Minibinder design against an archaeal PqqD family protein

A tyrosine on an exposed strand marked the binding site on this archaeal PqqD family protein, with a helix rich in nonpolar side chains nearby. The starting design, a 70-residue minibinder, laid its third helix against that target helix and paired its tail with the strand. Nothing was measured in a binding experiment; all structures and effects below were computed predictions.

Target sequence (possibly one domain of the protein): MRKKLYLTREEIMKLKPIHGRDVTWRKYPSGEVLVLKRDQGLKYKIAKKLLGDDVEPYRKYVLDEVGSLVWELCDGENTISDILRKISRKLDIEESKIEQYLLTYLRKLERKGLIEVK

Starting design: MEELMRRFEELAALNSPKMAEKARARYRELMEEARRALGGSGGISLEAANMINLTLLIIALEEVTEERVN

Folding the sequences together gives this model.
Amino acid sequence: MRKKLYLTREEIMKLKPIHGRDVTWRKYPSGEVLVLKRDQGLKYKIAKKLLGDDVEPYRKYVLDEVGSLVWELCDGENTISDILRKISRKLDIEESKIEQYLLTYLRKLERKGLIEVK
Amino acid sequence: MEELMRRFEELAALNSPKMAEKARARYRELMEEARRALGGSGGISLEAANMINLTLLIIALEEVTEERVN
Repeated sequence: MRKKLYLTREEIMKLKPIHGRDVTWRKYPSGEVLVLKRDQGLKYKIAKKLLGDDVEPYRKYVLDEVGSLVWELCDGENTISDILRKISRKLDIEESKIEQYLLTYLRKLERKGLIEVK
Repeated sequence: MEELMRRFEELAALNSPKMAEKARARYRELMEEARRALGGSGGISLEAANMINLTLLIIALEEVTEERVN
């Protein structure tokens, strides 16, 4: 049984989000990002066996305009602190007022397997 | 099976009349292709058939559904 590690805020802010391995994405003309996450479980195996390569079971996620900005900054090089600063400047909102939104949004993306936070 | 039913329930919660109509049309297409693929394979159990039906329904729903992340 593994013990849960606790990270300080300073440690969290140094992590570098990156897009997941089984994810592709594109940007709609609206500026919203569409993310396609490939399913690799039993459902995918059944579908491929019956229907071949013409059917790729995948889940589709649409990120709102702000979430799309966050998504594009998840490049494996920006820290969460860097992302916070860049979004704060883009939106003209103080970092302290948007930090919790950013952290919550990144957790949602990670929970869905769309990003990894290392 | 429980995992598939949970996924179906998640997608059903996003259901709208337009979404349901598109999913039904796609599901029929997938079922027709599956029948052709299975026609030369011999019989399958009722349990396997139910698994295939639910899987194809879920795939049809996923193809028409864009889940918003807010």

Each mutant was made from, and compared with, the best design so far, called the working design. Mutations were always in the binder.

Mutant 1. Glutamate 21, in the second helix, was changed to arginine. The glutamate had no steady contact with the target. For binding to the target, the mutation was predicted to be inconsequential. Arginine made no lasting contact either, which probably explained why reversing the charge mattered so little. The working design was unchanged.

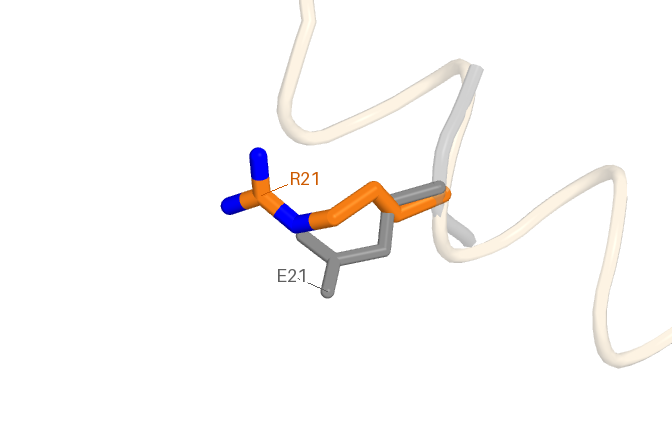
Glutamate 21 to arginine, with the old side chain in gray and the new in orange; target residues, blue in the close-ups, were too distant to draw. In every panel, a dashed line is a polar contact in that particular model; the text goes by what most predictions agree on, which may be fewer bonds.

Mutant 2. Leucine 4 was changed to serine and glutamate 62 to leucine. Leu4, in the first helix, had grazed target Lys43. Glu62, in the third, had formed salt bridges with target Lys43 and Arg59, despite lying near the target's acidic Asp39. The double mutant was predicted to bind far worse. It could not be placed reliably on the target. Losing the salt bridges was a plausible cause, although the serine may have contributed. Neither mutation was kept.

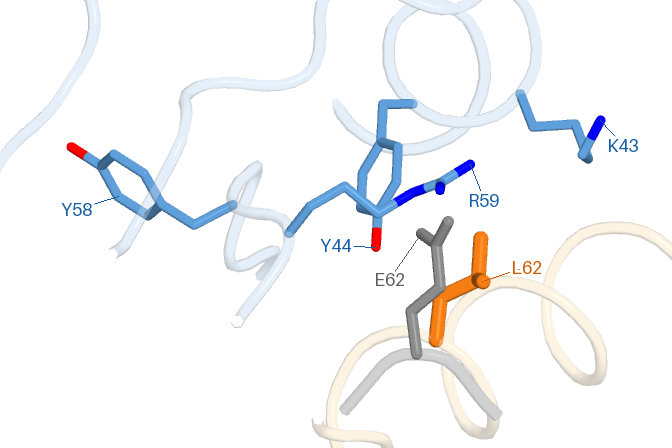
Glutamate 62 to leucine, with target Lys43, Tyr44, Tyr58 and Arg59.

Mutant 3. Valine 69, in the tail strand, was changed to asparagine. The valine had nestled among target Tyr61, Leu63, Tyr105 and Lys112, with backbone hydrogen bonds to target Val62 and Tyr105. In this mutant, the predicted interaction was greatly weakened. No dependable binding arrangement emerged. A polar amide probably suited this largely nonpolar pocket poorly, and asparagine favors strands less than valine does. Valine stayed.

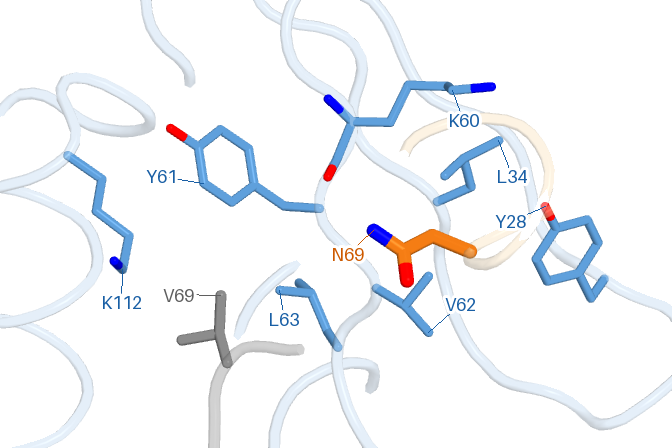
Valine 69 to asparagine, designs superimposed, with target Tyr61, Val62, Leu63 and Lys112.

Mutant 4. Arginine 7 was changed to aspartate and arginine 68 to valine. Arg7, in the first helix, had rested against the like-charged target Arg59, while Arg68, in the tail, had formed a salt bridge with target Glu32. For binding, the pair was predicted to be very harmful. The binder's position became uncertain. Removing the tail's salt bridge may have outweighed any relief of repulsion, but the mutations were not tested separately. Both were dropped.

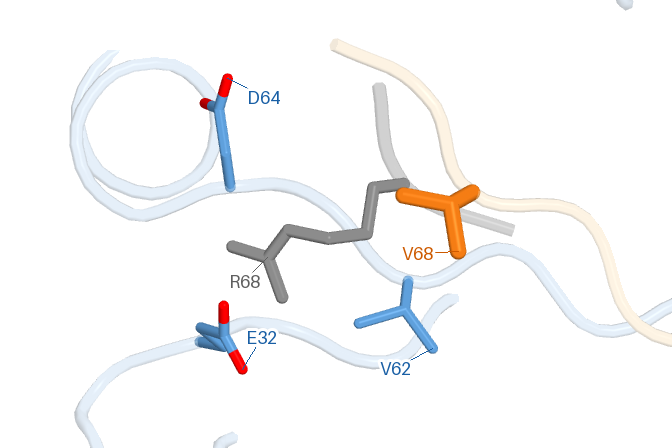
Arginine 68 to valine, with target Glu32, Val62 and Asp64.

Mutant 5. Glutamate 62, the salt-bridge partner of target Lys43 and Arg59, was changed to tryptophan. The mutant was expected to bind far worse. No trustworthy complex was obtained. This single mutation suggested that a large ring could not stand in for a negative charge between these basic residues. It was discarded.

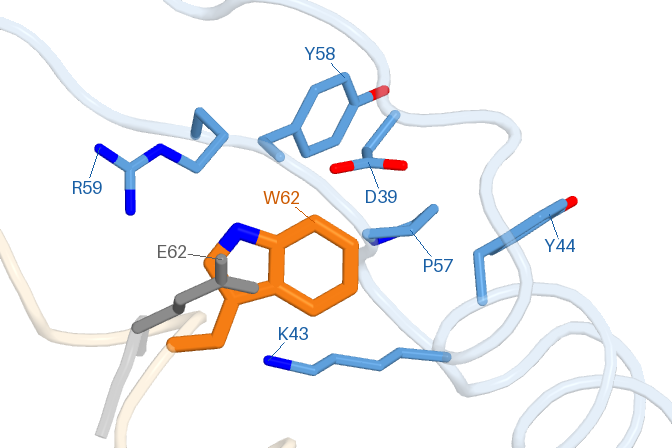
Glutamate 62 to tryptophan, with target Asp39, Lys43, Tyr44 and Arg59.

Mutant 6. Glutamate 62, still paired with target Lys43 and Arg59, was changed to tyrosine. The modelled interaction was much weakened. Again the binder found no reliable placement. Tyrosine can form hydrogen bonds but, like leucine and tryptophan, is neutral, so the starting pose probably depended on the carboxylate. Glutamate stayed.

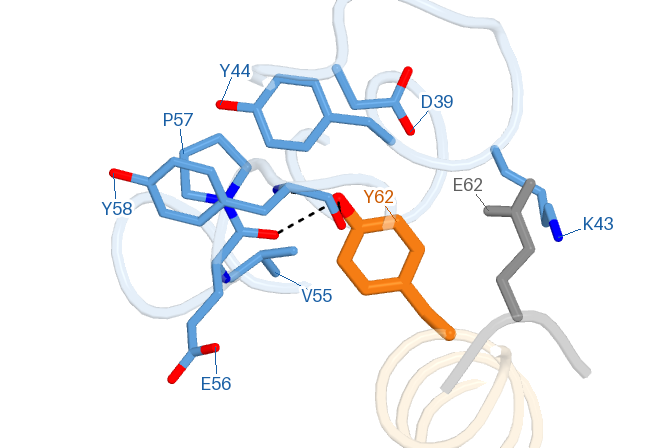
Glutamate 62 to tyrosine, with target Asp39, Lys43, Tyr44 and Pro57.

Mutant 7. Valine 64, late in the third helix, was changed to threonine. The valine had made no steady target contact. For binding, the mutation was predicted to be highly beneficial. Thr64 met target Val55, and the binder shifted. Binder Lys18 gained a salt bridge with target Asp54, while binder Met19 and Leu57 reached target Leu51 and Leu50, respectively. Binder Arg7 left target Arg59, and binder Leu38 left target Leu50. The gain probably came from this reseating, though the contacts did not explain why swapping a methyl for a hydroxyl prompted it. This became the working design.

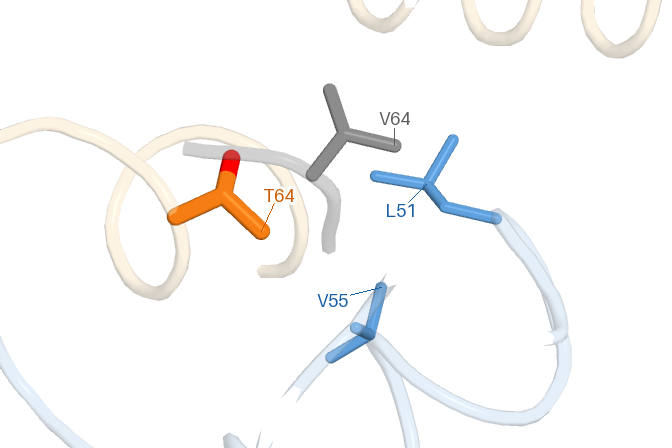
Valine 64 to threonine, designs superimposed, with target Leu51 and Val55.

Mutant 8. Lysine 22 was changed to leucine and alanine 60 to histidine. Lys22, in the second helix, had formed a salt bridge with target Asp54. Ala60, in the third, had fitted against target Ile46, Ala47 and Leu51. The double mutant was computed to bind far worse. Its placement was unreliable. Histidine may have crowded a snug nonpolar spot, and leucine could not pair with the aspartate, but their effects could not be separated. Neither was kept.

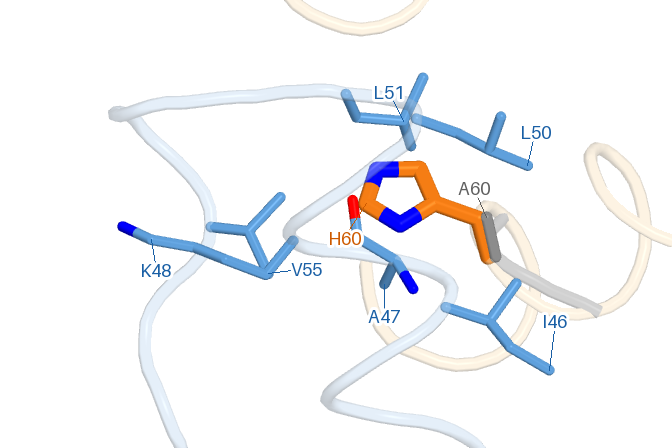
Alanine 60 to histidine, designs superimposed, with target Ile46, Ala47, Leu50 and Leu51.

Mutant 9. Arginine 26, in the second helix, was changed to phenylalanine. The arginine had lain against target Leu50 and hydrogen bonded to its backbone. The predicted interaction was severely weakened. No credible complex remained to inspect, but a rigid ring may have fitted this edge of the interface less well than a flexible, polar side chain. Arginine stayed.

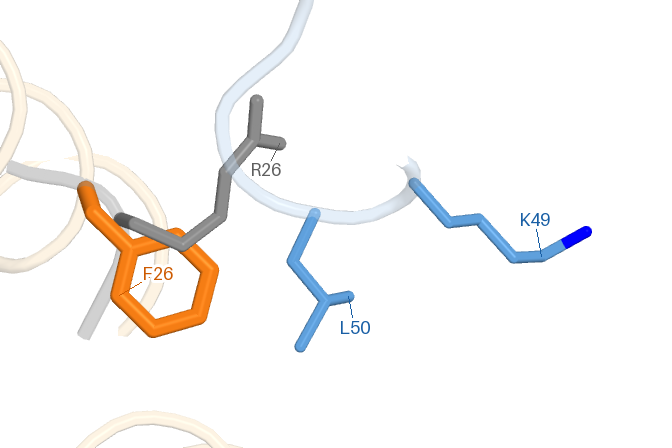
Arginine 26 to phenylalanine, with target Lys49 and Leu50.

Mutant 10. Alanine 23 was changed to leucine and alanine 60 to glycine. Ala23, in the second helix, had only brushed target Leu51, while Ala60 had sat against target Ile46, Ala47 and Leu51. For binding, the pair was predicted to be very harmful. Leu23 made fuller contact with target Leu51, but Gly60 only skimmed the target, and binder Lys18 lost its salt bridge to target Asp54. Glycine may have left a gap and loosened the helix, or leucine may have wedged the surfaces apart. Both were dropped.

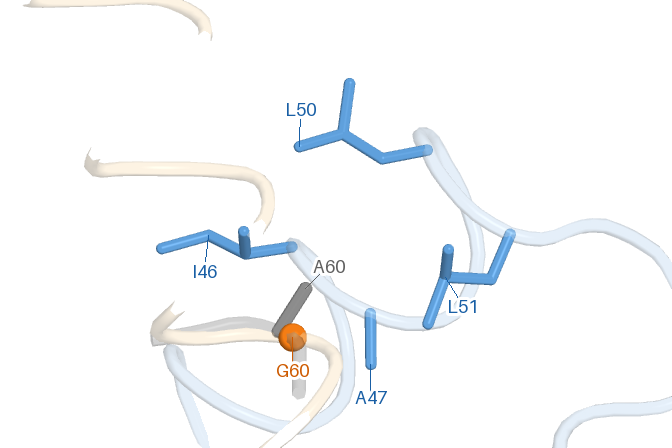
Alanine 60 to glycine, with target Ile46, Ala47, Leu50 and Leu51.

Mutant 11. Valine 69, in the pocket formed by target Tyr61, Leu63, Tyr105 and Lys112, was changed to phenylalanine. The mutant was expected to bind far worse. The ring kept those neighbors and also reached target Lys108 and Leu109, but the backbone hydrogen bond to target Tyr105 disappeared. Taken with the asparagine result, this suggested that the pocket needed a side chain both nonpolar and compact. Valine stayed.

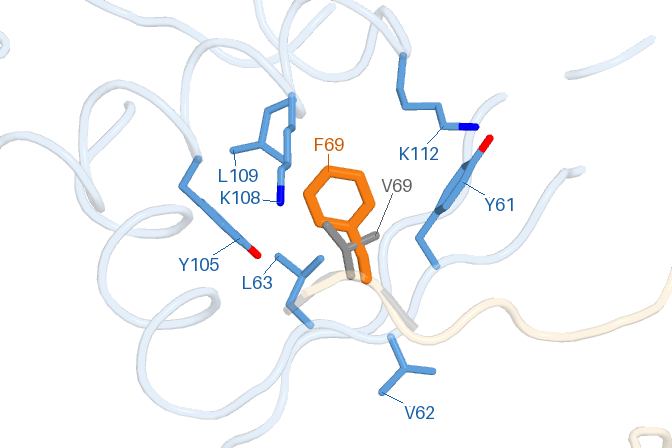
Valine 69 to phenylalanine, with target Tyr61, Leu63, Tyr105, Lys108, Leu109 and Lys112.

Mutant 12. Alanine 23, in light contact with target Leu51, was changed to glutamate. The modelled interaction was greatly weakened. The binder could not be positioned with confidence. Both larger residues tried here appeared in much poorer designs, so space may have been limited, and a charge beside a leucine probably added to the cost. Alanine stayed.

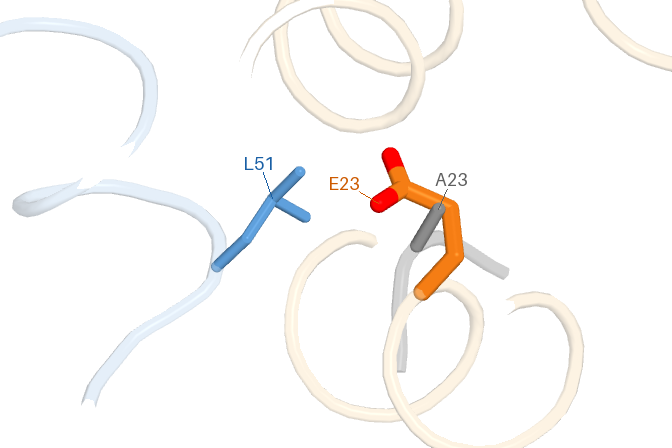
Alanine 23 to glutamate, designs superimposed, with target Leu51.

Mutant 13. Glutamate 66, in the loop before the tail strand, was changed to lysine. The glutamate had hydrogen bonded to target Tyr28 and leaned on target Lys60 and Val62. For binding, the mutation was predicted to make little difference. Lysine lost the hydrogen bond but kept the other contacts, suggesting that the carbon portion of the side chain mattered more than its charge. It was not carried forward.

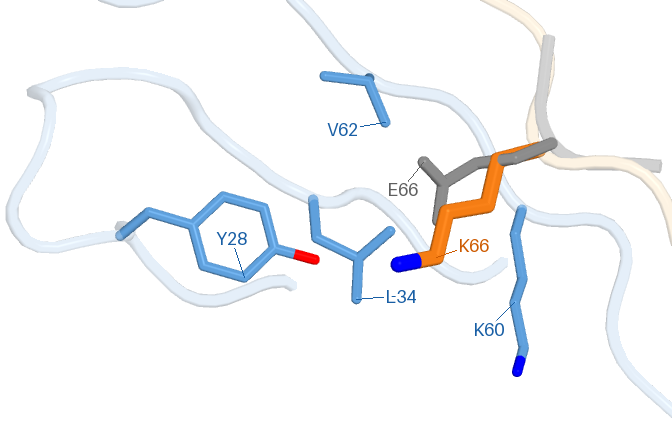
Glutamate 66 to lysine, with target Tyr28, Leu34, Lys60 and Val62.

Mutant 14. Methionine 19, in the second helix, was changed to glutamine. The methionine had rested on target Leu51 and Asp54. The mutant was predicted to bind far worse. Glutamine made no steady contact, and the binder shifted, regaining the starting contacts of its Arg7 and Leu38. Binder Lys18, Leu57 and Ile59 lost their contacts with target Asp54, Leu50 and Lys43, respectively. Methionine's nonpolar side chain had probably anchored the newer pose, and it was retained.

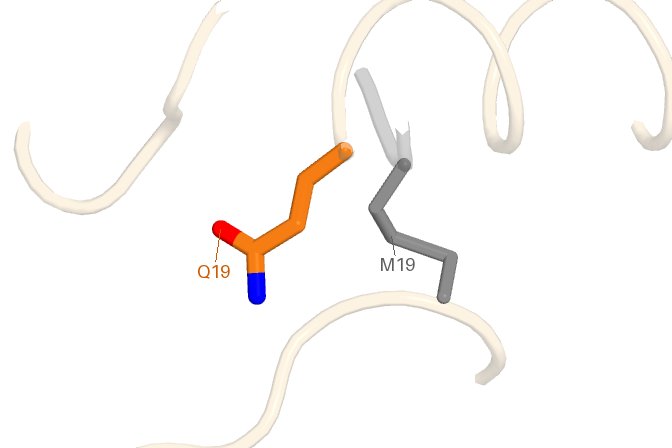
Methionine 19 to glutamine, designs superimposed, with no target residue near enough to draw.

Mutant 15. Glutamate 63 was changed to tyrosine and glutamate 66 to isoleucine. Glu63, in the third helix, had touched target Lys43, Tyr44, Ala47 and Arg59, close to the like-charged target Asp39. Glu66 had contacted target Tyr28, Lys60 and Val62. In the double mutant, the predicted interaction was strengthened. Tyr63 kept the glutamate's neighbors, added contact with target Asp39, Val55 and Tyr58, and hydrogen bonded to the backbone of target Asp39, Glu56 and Tyr58. Ile66 lost target Tyr28 but gained target Tyr61. Relieved repulsion and a better-filled surface probably helped, although neither mutation was tested alone. This became the working design.

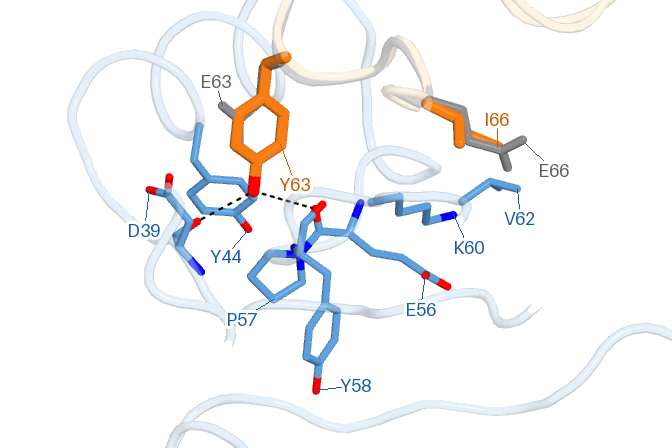
Glutamate 63 to tyrosine and glutamate 66 to isoleucine, with target Asp39, Tyr44, Glu56, Tyr58, Lys60 and Val62.

Mutant 16. Arginine 26, which touched target Leu50 and hydrogen bonded to its backbone, was changed to glutamate. For binding, the mutation was predicted to be roughly neutral. Glutamate stayed against the leucine without the hydrogen bond, and binder Ile66 lost touch with target Tyr61. The bond thus seemed dispensable, making shape or lost polarity the likelier problem with phenylalanine. The working design was unchanged.

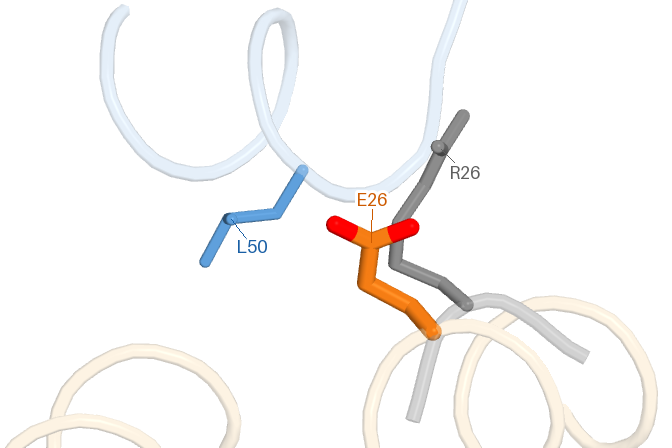
Arginine 26 to glutamate, with target Leu50.

Mutant 17. Lysine 18 was changed to arginine and lysine 22 to asparagine. Both lysines, in the second helix, had formed salt bridges with target Asp54. The double mutant was expected to bind about the same. Arg18 kept a salt bridge and lay against the aspartate, while Asn22 hydrogen bonded to it. Binder Met19 and Leu61 gained contact with target Asp54 and Leu51, respectively. The aspartate still had polar partners, which probably explained the tolerance. Neither mutation was kept.

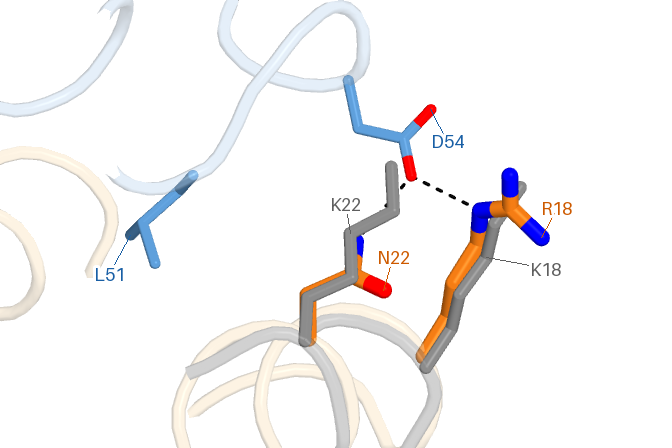
Lysine 18 to arginine and lysine 22 to asparagine, with target Leu51 and Asp54.

The best design overall was mutant 15, carrying valine 64 to threonine, glutamate 63 to tyrosine and glutamate 66 to isoleucine. Its interface was modelled with confidence, and it was predicted to bind far better than the starting design.

Final design: MEELMRRFEELAALNSPKMAEKARARYRELMEEARRALGGSGGISLEAANMINLTLLIIALEYTTIERVN

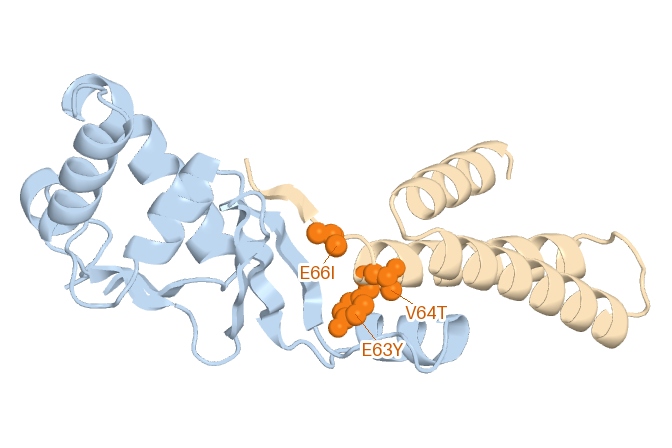
The final complex, with the target in pale blue, the binder in pale orange and the side chains that differ from the start as orange spheres.

The predictions favored nonpolar cover for target Ile46, Ala47, Leu50 and Leu51, supplied by binder Met19, Leu56, Leu57 and Ala60, with Thr64 against target Val55. Alanine was preferred at binder positions 23 and 60, although 60 was changed only in double mutants. Target Asp54 suited basic or hydrogen-bonding partners at binder positions 18 and 22. Binder Tyr63 and Ile66 were favored as a pair, with the tyrosine reaching the target's backbone.

In the tail, the favored design paired its backbone with target Lys60 and Val62 and placed compact Val69 in the pocket by target Tyr61. Binder Glu67 formed salt bridges with target Arg59 and Lys112, as did binder Arg68 with target Glu32. The predictions argued against an amide at binder position 19, glutamate at 23, phenylalanine at 26, and a polar or bulky residue at 69. They also disfavored neutral replacements for binder Glu62, though these were tried only in the starting pose.